The target is a 20S proteasome chaperone domain-containing protein from leotiomyceta.

Target sequence: MANQESTSSSRRPIEISFPLPKAPDTRIHLRLTISSTSIILFLTTTVNSDTSSTAPLGSFVYAMPDRLNAGQTLSTPLYTYESSVEFTTRLAKLLARRTKRPVYVGNSISFAGAGMGGTVEEEMEGFKKVVEVVMQEVAED

Starting minibinder sequence: MSSLEKFLEEIKKYEDIYEKLQKAGDKFDEIEKGVDLNGLKDALEQFKKLVEDIDATSDLGKNTKEKMLKFLENRINQ

Predicted starting complex, target first:
Amino acid sequence: MANQESTSSSRRPIEISFPLPKAPDTRIHLRLTISSTSIILFLTTTVNSDTSSTAPLGSFVYAMPDRLNAGQTLSTPLYTYESSVEFTTRLAKLLARRTKRPVYVGNSISFAGAGMGGTVEEEMEGFKKVVEVVMQEVAED
Amino acid sequence: MSSLEKFLEEIKKYEDIYEKLQKAGDKFDEIEKGVDLNGLKDALEQFKKLVEDIDATSDLGKNTKEKMLKFLENRINQ
Repeated sequence: MANQESTSSSRRPIEISFPLPKAPDTRIHLRLTISSTSIILFLTTTVNSDTSSTAPLGSFVYAMPDRLNAGQTLSTPLYTYESSVEFTTRLAKLLARRTKRPVYVGNSISFAGAGMGGTVEEEMEGFKKVVEVVMQEVAED
Repeated sequence: MSSLEKFLEEIKKYEDIYEKLQKAGDKFDEIEKGVDLNGLKDALEQFKKLVEDIDATSDLGKNTKEKMLKFLENRINQ
């Protein structure tokens, strides 16, 4: 009922979720903060079953465009979880390249609880969908 | 507590350090836009000092700060 619109508030996080196409009982949730100076993205999964996984926070990666080498990015893990650091690094570098600004990505996605433990195809489809969603939100901002 | 609520609660442990890093990065972005490549090292030194001044009390926050400082130092020395 309340129509509270702020024409200048751009730091409010965006929360979106969507199912994995080939494992619809598993959903990816993203929490996205977009500004002109940086992007913060947090990712996790949920499963319809009531399994109470307490996996630690996954990998966190910072990436930025490389001003010395146009078209390239630099990155560093800020927290490493061995099973997710490659996925998280690739995502952060791609988003930094496409948005032309620094990106923080915290990735707690777990494919182990999905269907058959997550295939390469499921991971690639999840990755692509996250990129599509983030780029759409950046374009509308 | 749902898995999403657990995730959001875990994020709070990072949010303090992330917000401080983001603010330091905002200042770096303003400075970097105003300089050419000759001024980039000075801008990175300022970013490094802002990160050094972050008060990180948790083990997670301290580790995050350390890794960011090492990254910036490597950039400065390129």

Every structure and outcome here is a computed prediction, and none comes from an experiment.

Problem: What happens when the starting binder takes L40Y in helix 2 and N63L in helix 3?

Solution: The pair is predicted to be helpful, and this mutant becomes the best design so far. Where L40 rests against the target's L68, the larger tyrosine also reaches R67. Binder N63 only grazes the target's L78 and Y79, whereas leucine settles against Y79. Elsewhere, binder L21 loses a backbone hydrogen bond to target Y104, and binder L37 leaves target L68. Added packing may outweigh these losses, but neither mutation can be credited alone.

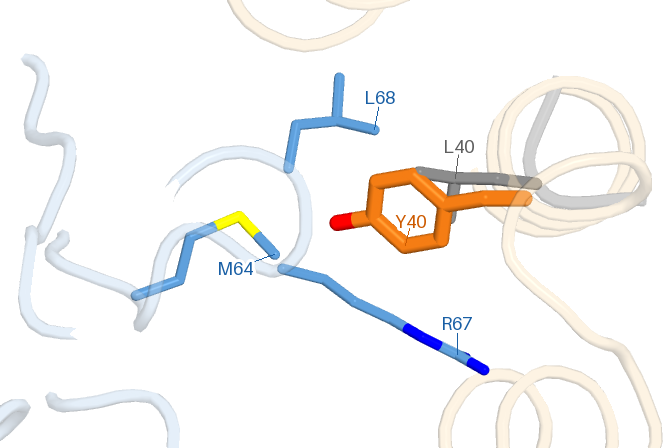
L40Y beside target M64, R67 and L68, with the old side chain gray, the new one orange and target residues blue. Only one of the repeated predictions is pictured each time, with dashes for its possible hydrogen bonds; the description keeps to bonds found in a majority of the models.

Problem: How does the binder respond to D36M, in the loop after helix 1?

Solution: The mutation is predicted to be severely damaging and is dropped. D36 only brushes the target's R67, yet with methionine the binder cannot be placed reliably. So faint a contact does not explain the result, though aspartate may help shape the loop.

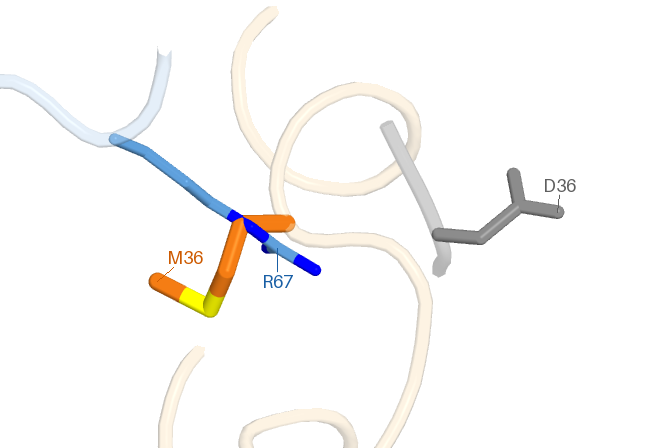
D36M laid onto the earlier design's pose, next to target R67.

Problem: What follows when Y18F removes a hydroxyl group from helix 1?

Solution: The mutant ranks about level, so tyrosine stays. Both rings lie against the target's I40, F60, L78 and Y104, and phenylalanine adds F42. The hydroxyl appears to contribute little on this largely nonpolar stretch of strands.

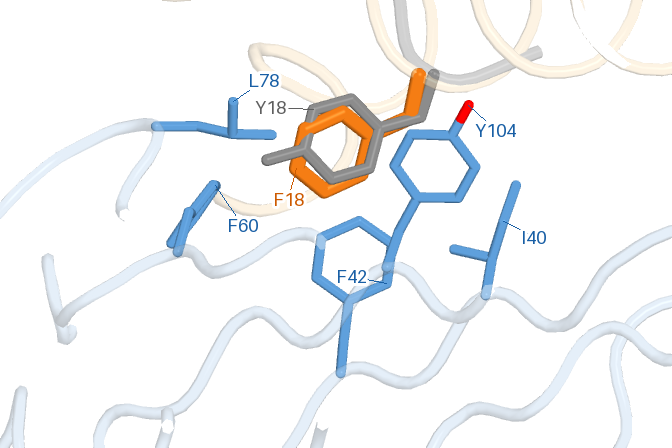
Y18F among target I40, F42, F60, L78 and Y104.

Problem: What comes of combining S2K, near the binder's N terminus, with F71H in helix 3?

Solution: This mutant comes out far behind in the prediction, and neither mutation is kept. S2 has no lasting contact, and lysine merely skims target T51. F71 covers the target's Y62, M64, L74, S75 and T76, of which histidine gives up M64 and S75. Burying a polar ring here could be costly, but its effect cannot be separated from that of S2K.

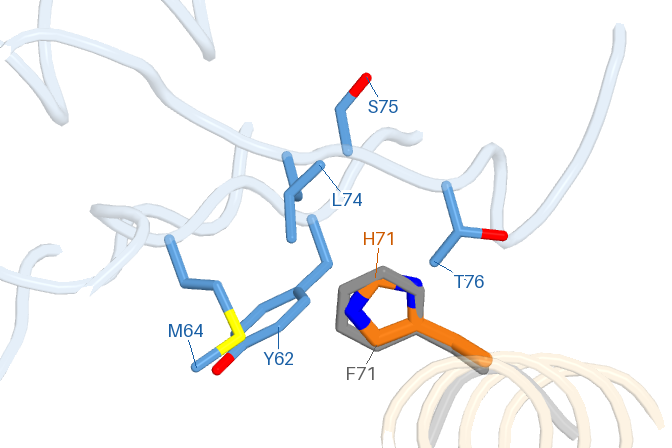
F71H with target Y62, M64, L74, S75 and T76.

Problem: Where does a mutant carrying E32R in helix 1 and F47S in helix 2 rank?

Solution: It ranks far lower and is set aside. Binder E32 holds the target's R67 through a salt bridge, packing and a backbone hydrogen bond, while binder F47 scarcely meets target Y62. The mutant has no dependable modelled placement. Arginine may repel R67, and serine may leave a cavity in the binder's core, so either or both could be responsible.

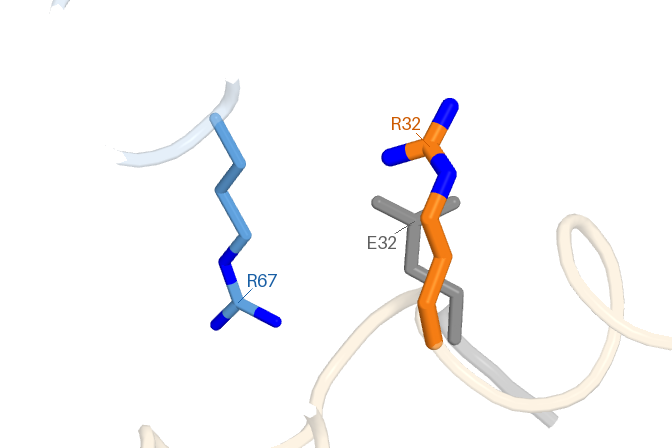
E32R and the target's R67.

Problem: What does E32A do on its own?

Solution: It is predicted to be harmful, so glutamate remains. Alanine preserves the backbone hydrogen bond to target R67 but loses the salt bridge and packing, and binder L37 shifts from target R67 to L68. Since this mutation stands alone, it suggests that the long acidic side chain itself matters opposite the arginine.

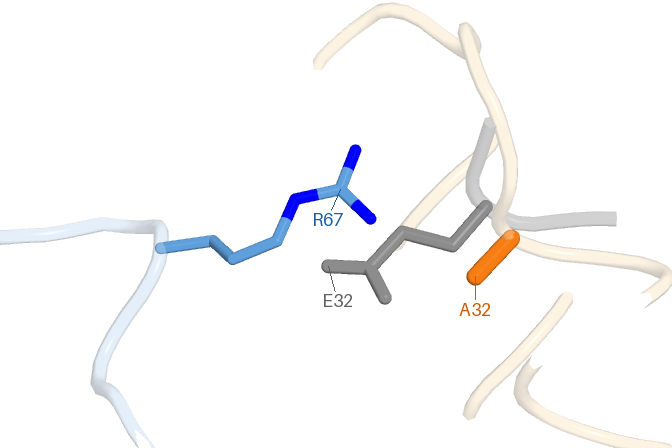
E32A facing target R67.

Problem: How does G25H, which puts a ring on helix 1, affect the complex?

Solution: It is predicted to stabilize the complex and joins the best design so far. Glycine makes no stable contact, but histidine nestles among the target's T37, S38, Y62, P102 and Y104 and hydrogen bonds to Y104. It probably fills vacant space while satisfying a polar partner.

The neighbours adjust too. Binder Q22 and D26 engage target R11, the latter through a salt bridge, and binder M68 reaches target Y104, while binder T64 parts from target L78.

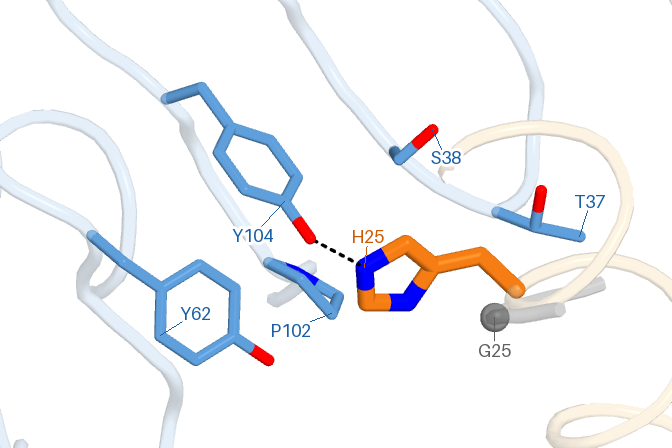
G25H amid target T37, S38, Y62, P102 and Y104.

Problem: What is the effect of moving a side chain's branch point with L60I in helix 3?

Solution: The mutation is predicted to be harmless, though with no gain it is not adopted. Leucine leans on the target's Y79, and isoleucine has no persistent partner, so that contact seems dispensable.

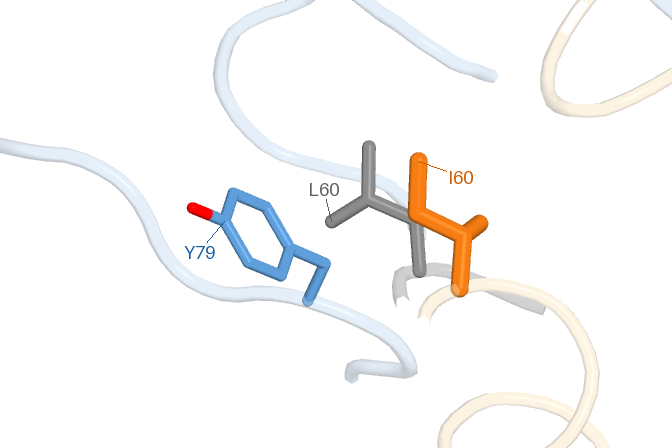
L60I near target Y79.

Problem: How does Q22M, trading an amide for a nonpolar chain in helix 1, fare?

Solution: It comes out about even in the prediction, and glutamine is retained. Q22 touches the target's R11 and I40 and hydrogen bonds to S38. Methionine keeps only I40 of these and picks up T33, while binder F7 loses touch with target L30. The new packing may offset the missing hydrogen bond.

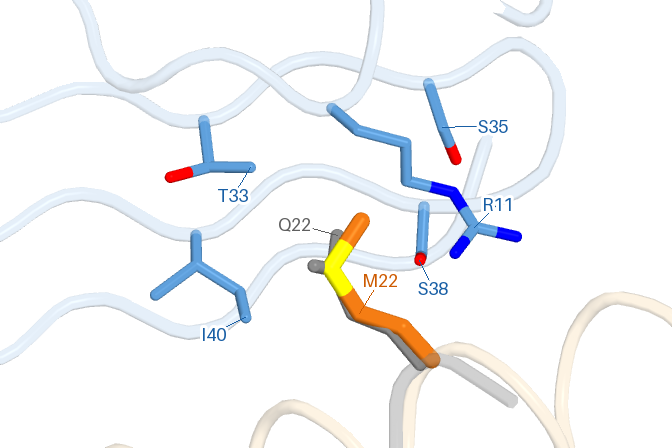
Q22M with target R11, T33, S35, S38 and I40.

Problem: What if Y18L replaces the ring at binder position 18 with an aliphatic side chain?

Solution: The mutant comes out ahead in the prediction and becomes the best design so far. At this stage tyrosine contacts the target's I40, F42 and F60, and leucine meets these plus Y104. Because phenylalanine brings no gain in the earlier background, the benefit may come from leucine's compact, branched shape more than from removing the hydroxyl.

Farther away, binder K41 gains target L68, binder S3 loses target T46, and binder F7 loses target H29 and L30, suggesting that the binder sits a little differently.

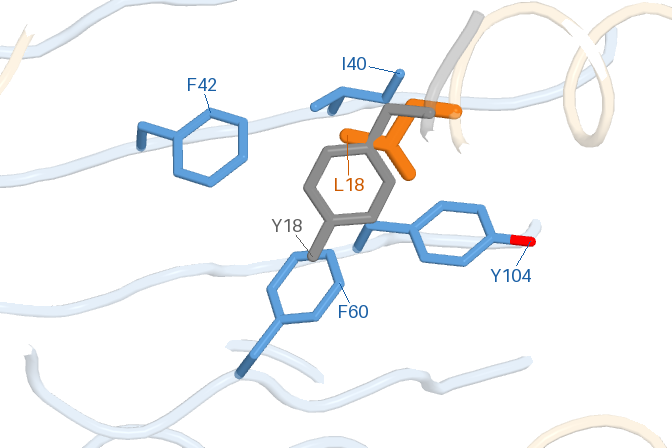
Y18L against target I40, F42, F60 and Y104.

Problem: Does removing a charge from helix 1 with E10V change anything?

Solution: The ranking hardly moves, and E10 stays. Glutamate and valine both rest on the target's L57, a contact that apparently needs only some side-chain carbon.

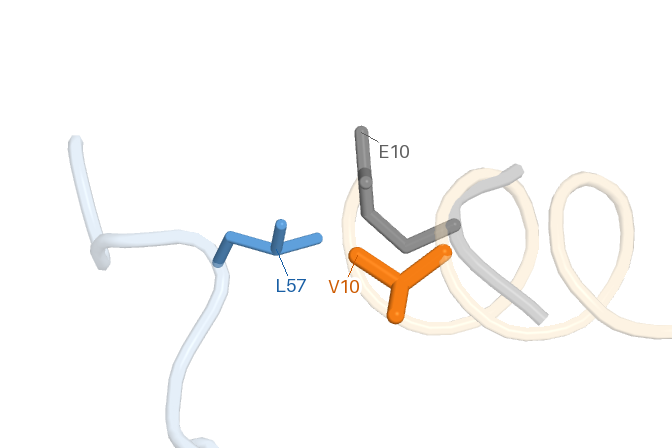
E10V beside target L57.

Problem: What does F71L, made alone, do in helix 3?

Solution: It is predicted to be tolerated, without an advantage that would carry it forward. Leucine retains the target's Y62, L74, S75 and T76 but lets go of M64, which binder F28 now touches. Binder T64 regains target L78, and binder L63 loses target Y79. An aromatic ring does not seem essential here.

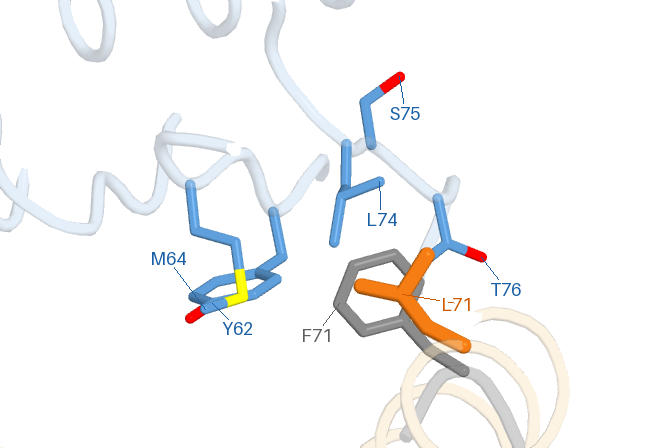
F71L among target Y62, M64, L74, S75 and T76.

Problem: How do L8D in helix 1 and F71T in helix 3 perform together?

Solution: They rank about level with the best design so far, which stands. L8 hardly reaches target R31, whereas aspartate forms a salt bridge with it. Of phenylalanine's target partners, threonine keeps just T76. Binder L4, F28 and R75 gain packing against target T46, M64 and D66 respectively, and binder L63 leaves target Y79. The gains may compensate for the smaller side chain, or position 71 may matter less than its broad contact suggests.

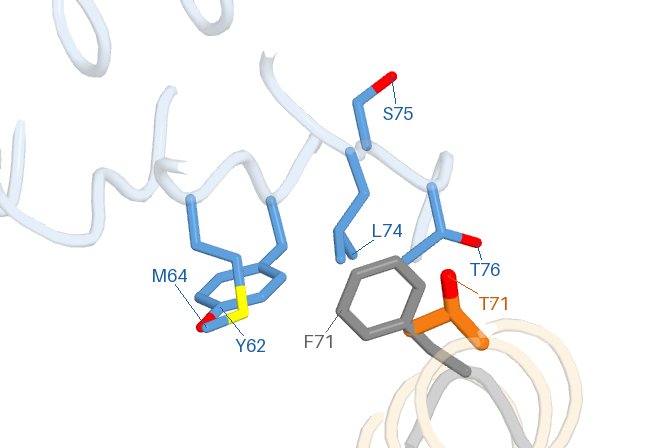
F71T alongside target Y62, M64, L74, S75 and T76.

Problem: What results from D26Q in helix 1 with V35M in the following loop?

Solution: The pair is predicted to be neutral and is not kept. D26 hydrogen bonds to target T37, which glutamine only grazes. The backbone hydrogen bond from binder V35 to target R67 disappears with methionine, and binder R75 comes off target L68. These losses do not account for an unchanged ranking, unless the contacts are minor ones.

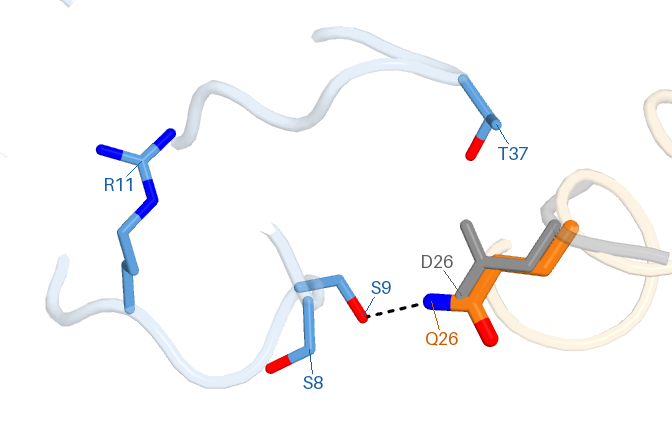
D26Q near target S8, S9, R11 and T37.

Problem: What happens when F7S puts a small polar residue early in helix 1?

Solution: The prediction is essentially a tie, so F7 remains. Phenylalanine spreads over the target's F42, L43 and T44. Serine touches only T44 but hydrogen bonds to it, perhaps making up for the lost nonpolar surface.

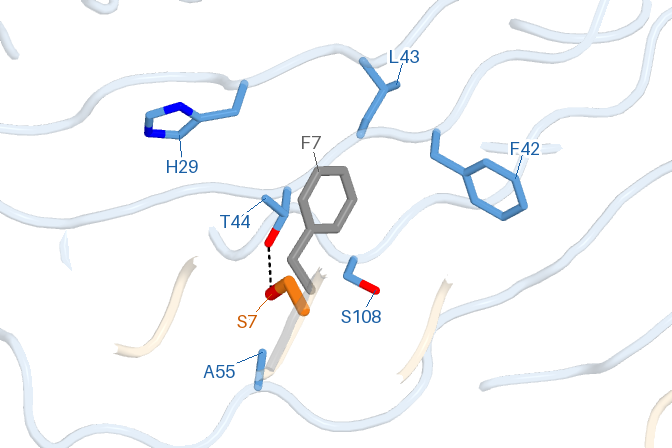
F7S with target H29, F42, L43, T44, A55 and S108.

Problem: How does K41N, a shorter and uncharged residue in helix 2, compare?

Solution: It is predicted to be harmless but no better, and lysine stays. K41 lies along target L68, which asparagine scarcely reaches. Binder L37 now meets L68 and may take over that role.

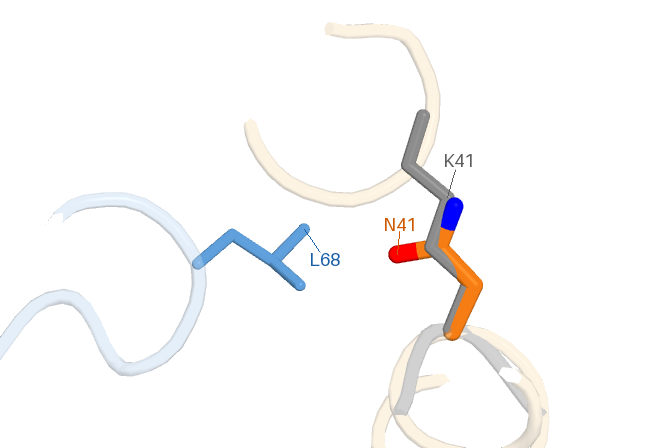
K41N next to target L68.

Problem: What does a flexible nonpolar chain do at binder position 7, as in F7M?

Solution: This mutant ranks about the same and is not adopted. Methionine keeps the target's T44 but gives up F42 and L43, while binder L60 gains target L57. Together with F7S, this suggests that the position is permissive.

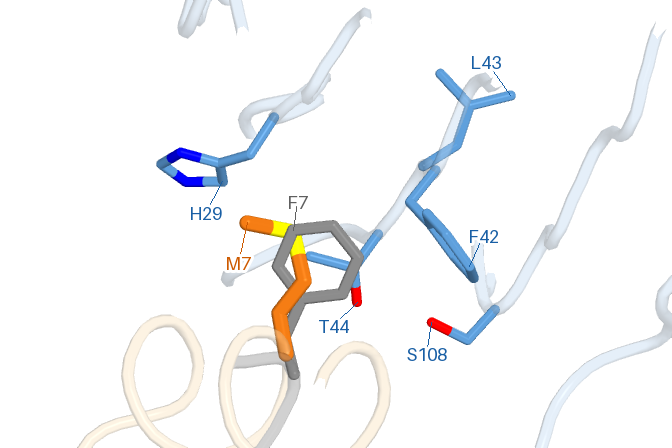
F7M beside target H29, F42, L43, T44 and S108.

The best design overall carries Y18L, G25H, L40Y and N63L. It ranks far higher than the start, and its interface is predicted with confidence.

Final sequence: MSSLEKFLEEIKKYEDILEKLQKAHDKFDEIEKGVDLNGYKDALEQFKKLVEDIDATSDLGKLTKEKMLKFLENRINQ

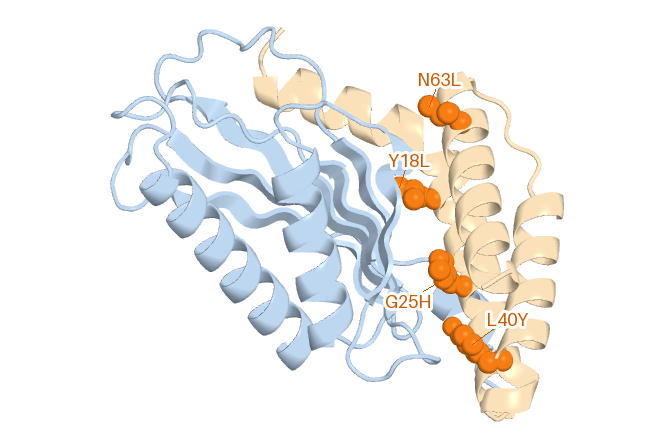
The whole final complex, with the target pale blue, the binder pale orange and side chains that differ from the start as orange spheres.

What, then, does this target want from a binder? Along helix 1, the predictions favor leucine over an aromatic ring at position 18, against the target's I40, F42, F60 and Y104. They favor histidine at 25, where it both packs and hydrogen bonds to target Y104, and glutamate at 32 to pair with target R67. On the other helices they favor, as a pair, tyrosine at 40 against target R67 and L68 and leucine at 63 against target Y79.

Binder positions 7, 10, 22, 41 and 60 accept the substitutions tried, and 71 takes leucine about as well as phenylalanine. The predictions argue against trimming E32 to alanine, and strongly against D36M, E32R with F47S, and S2K with F71H, although within those pairs the blame remains unassigned.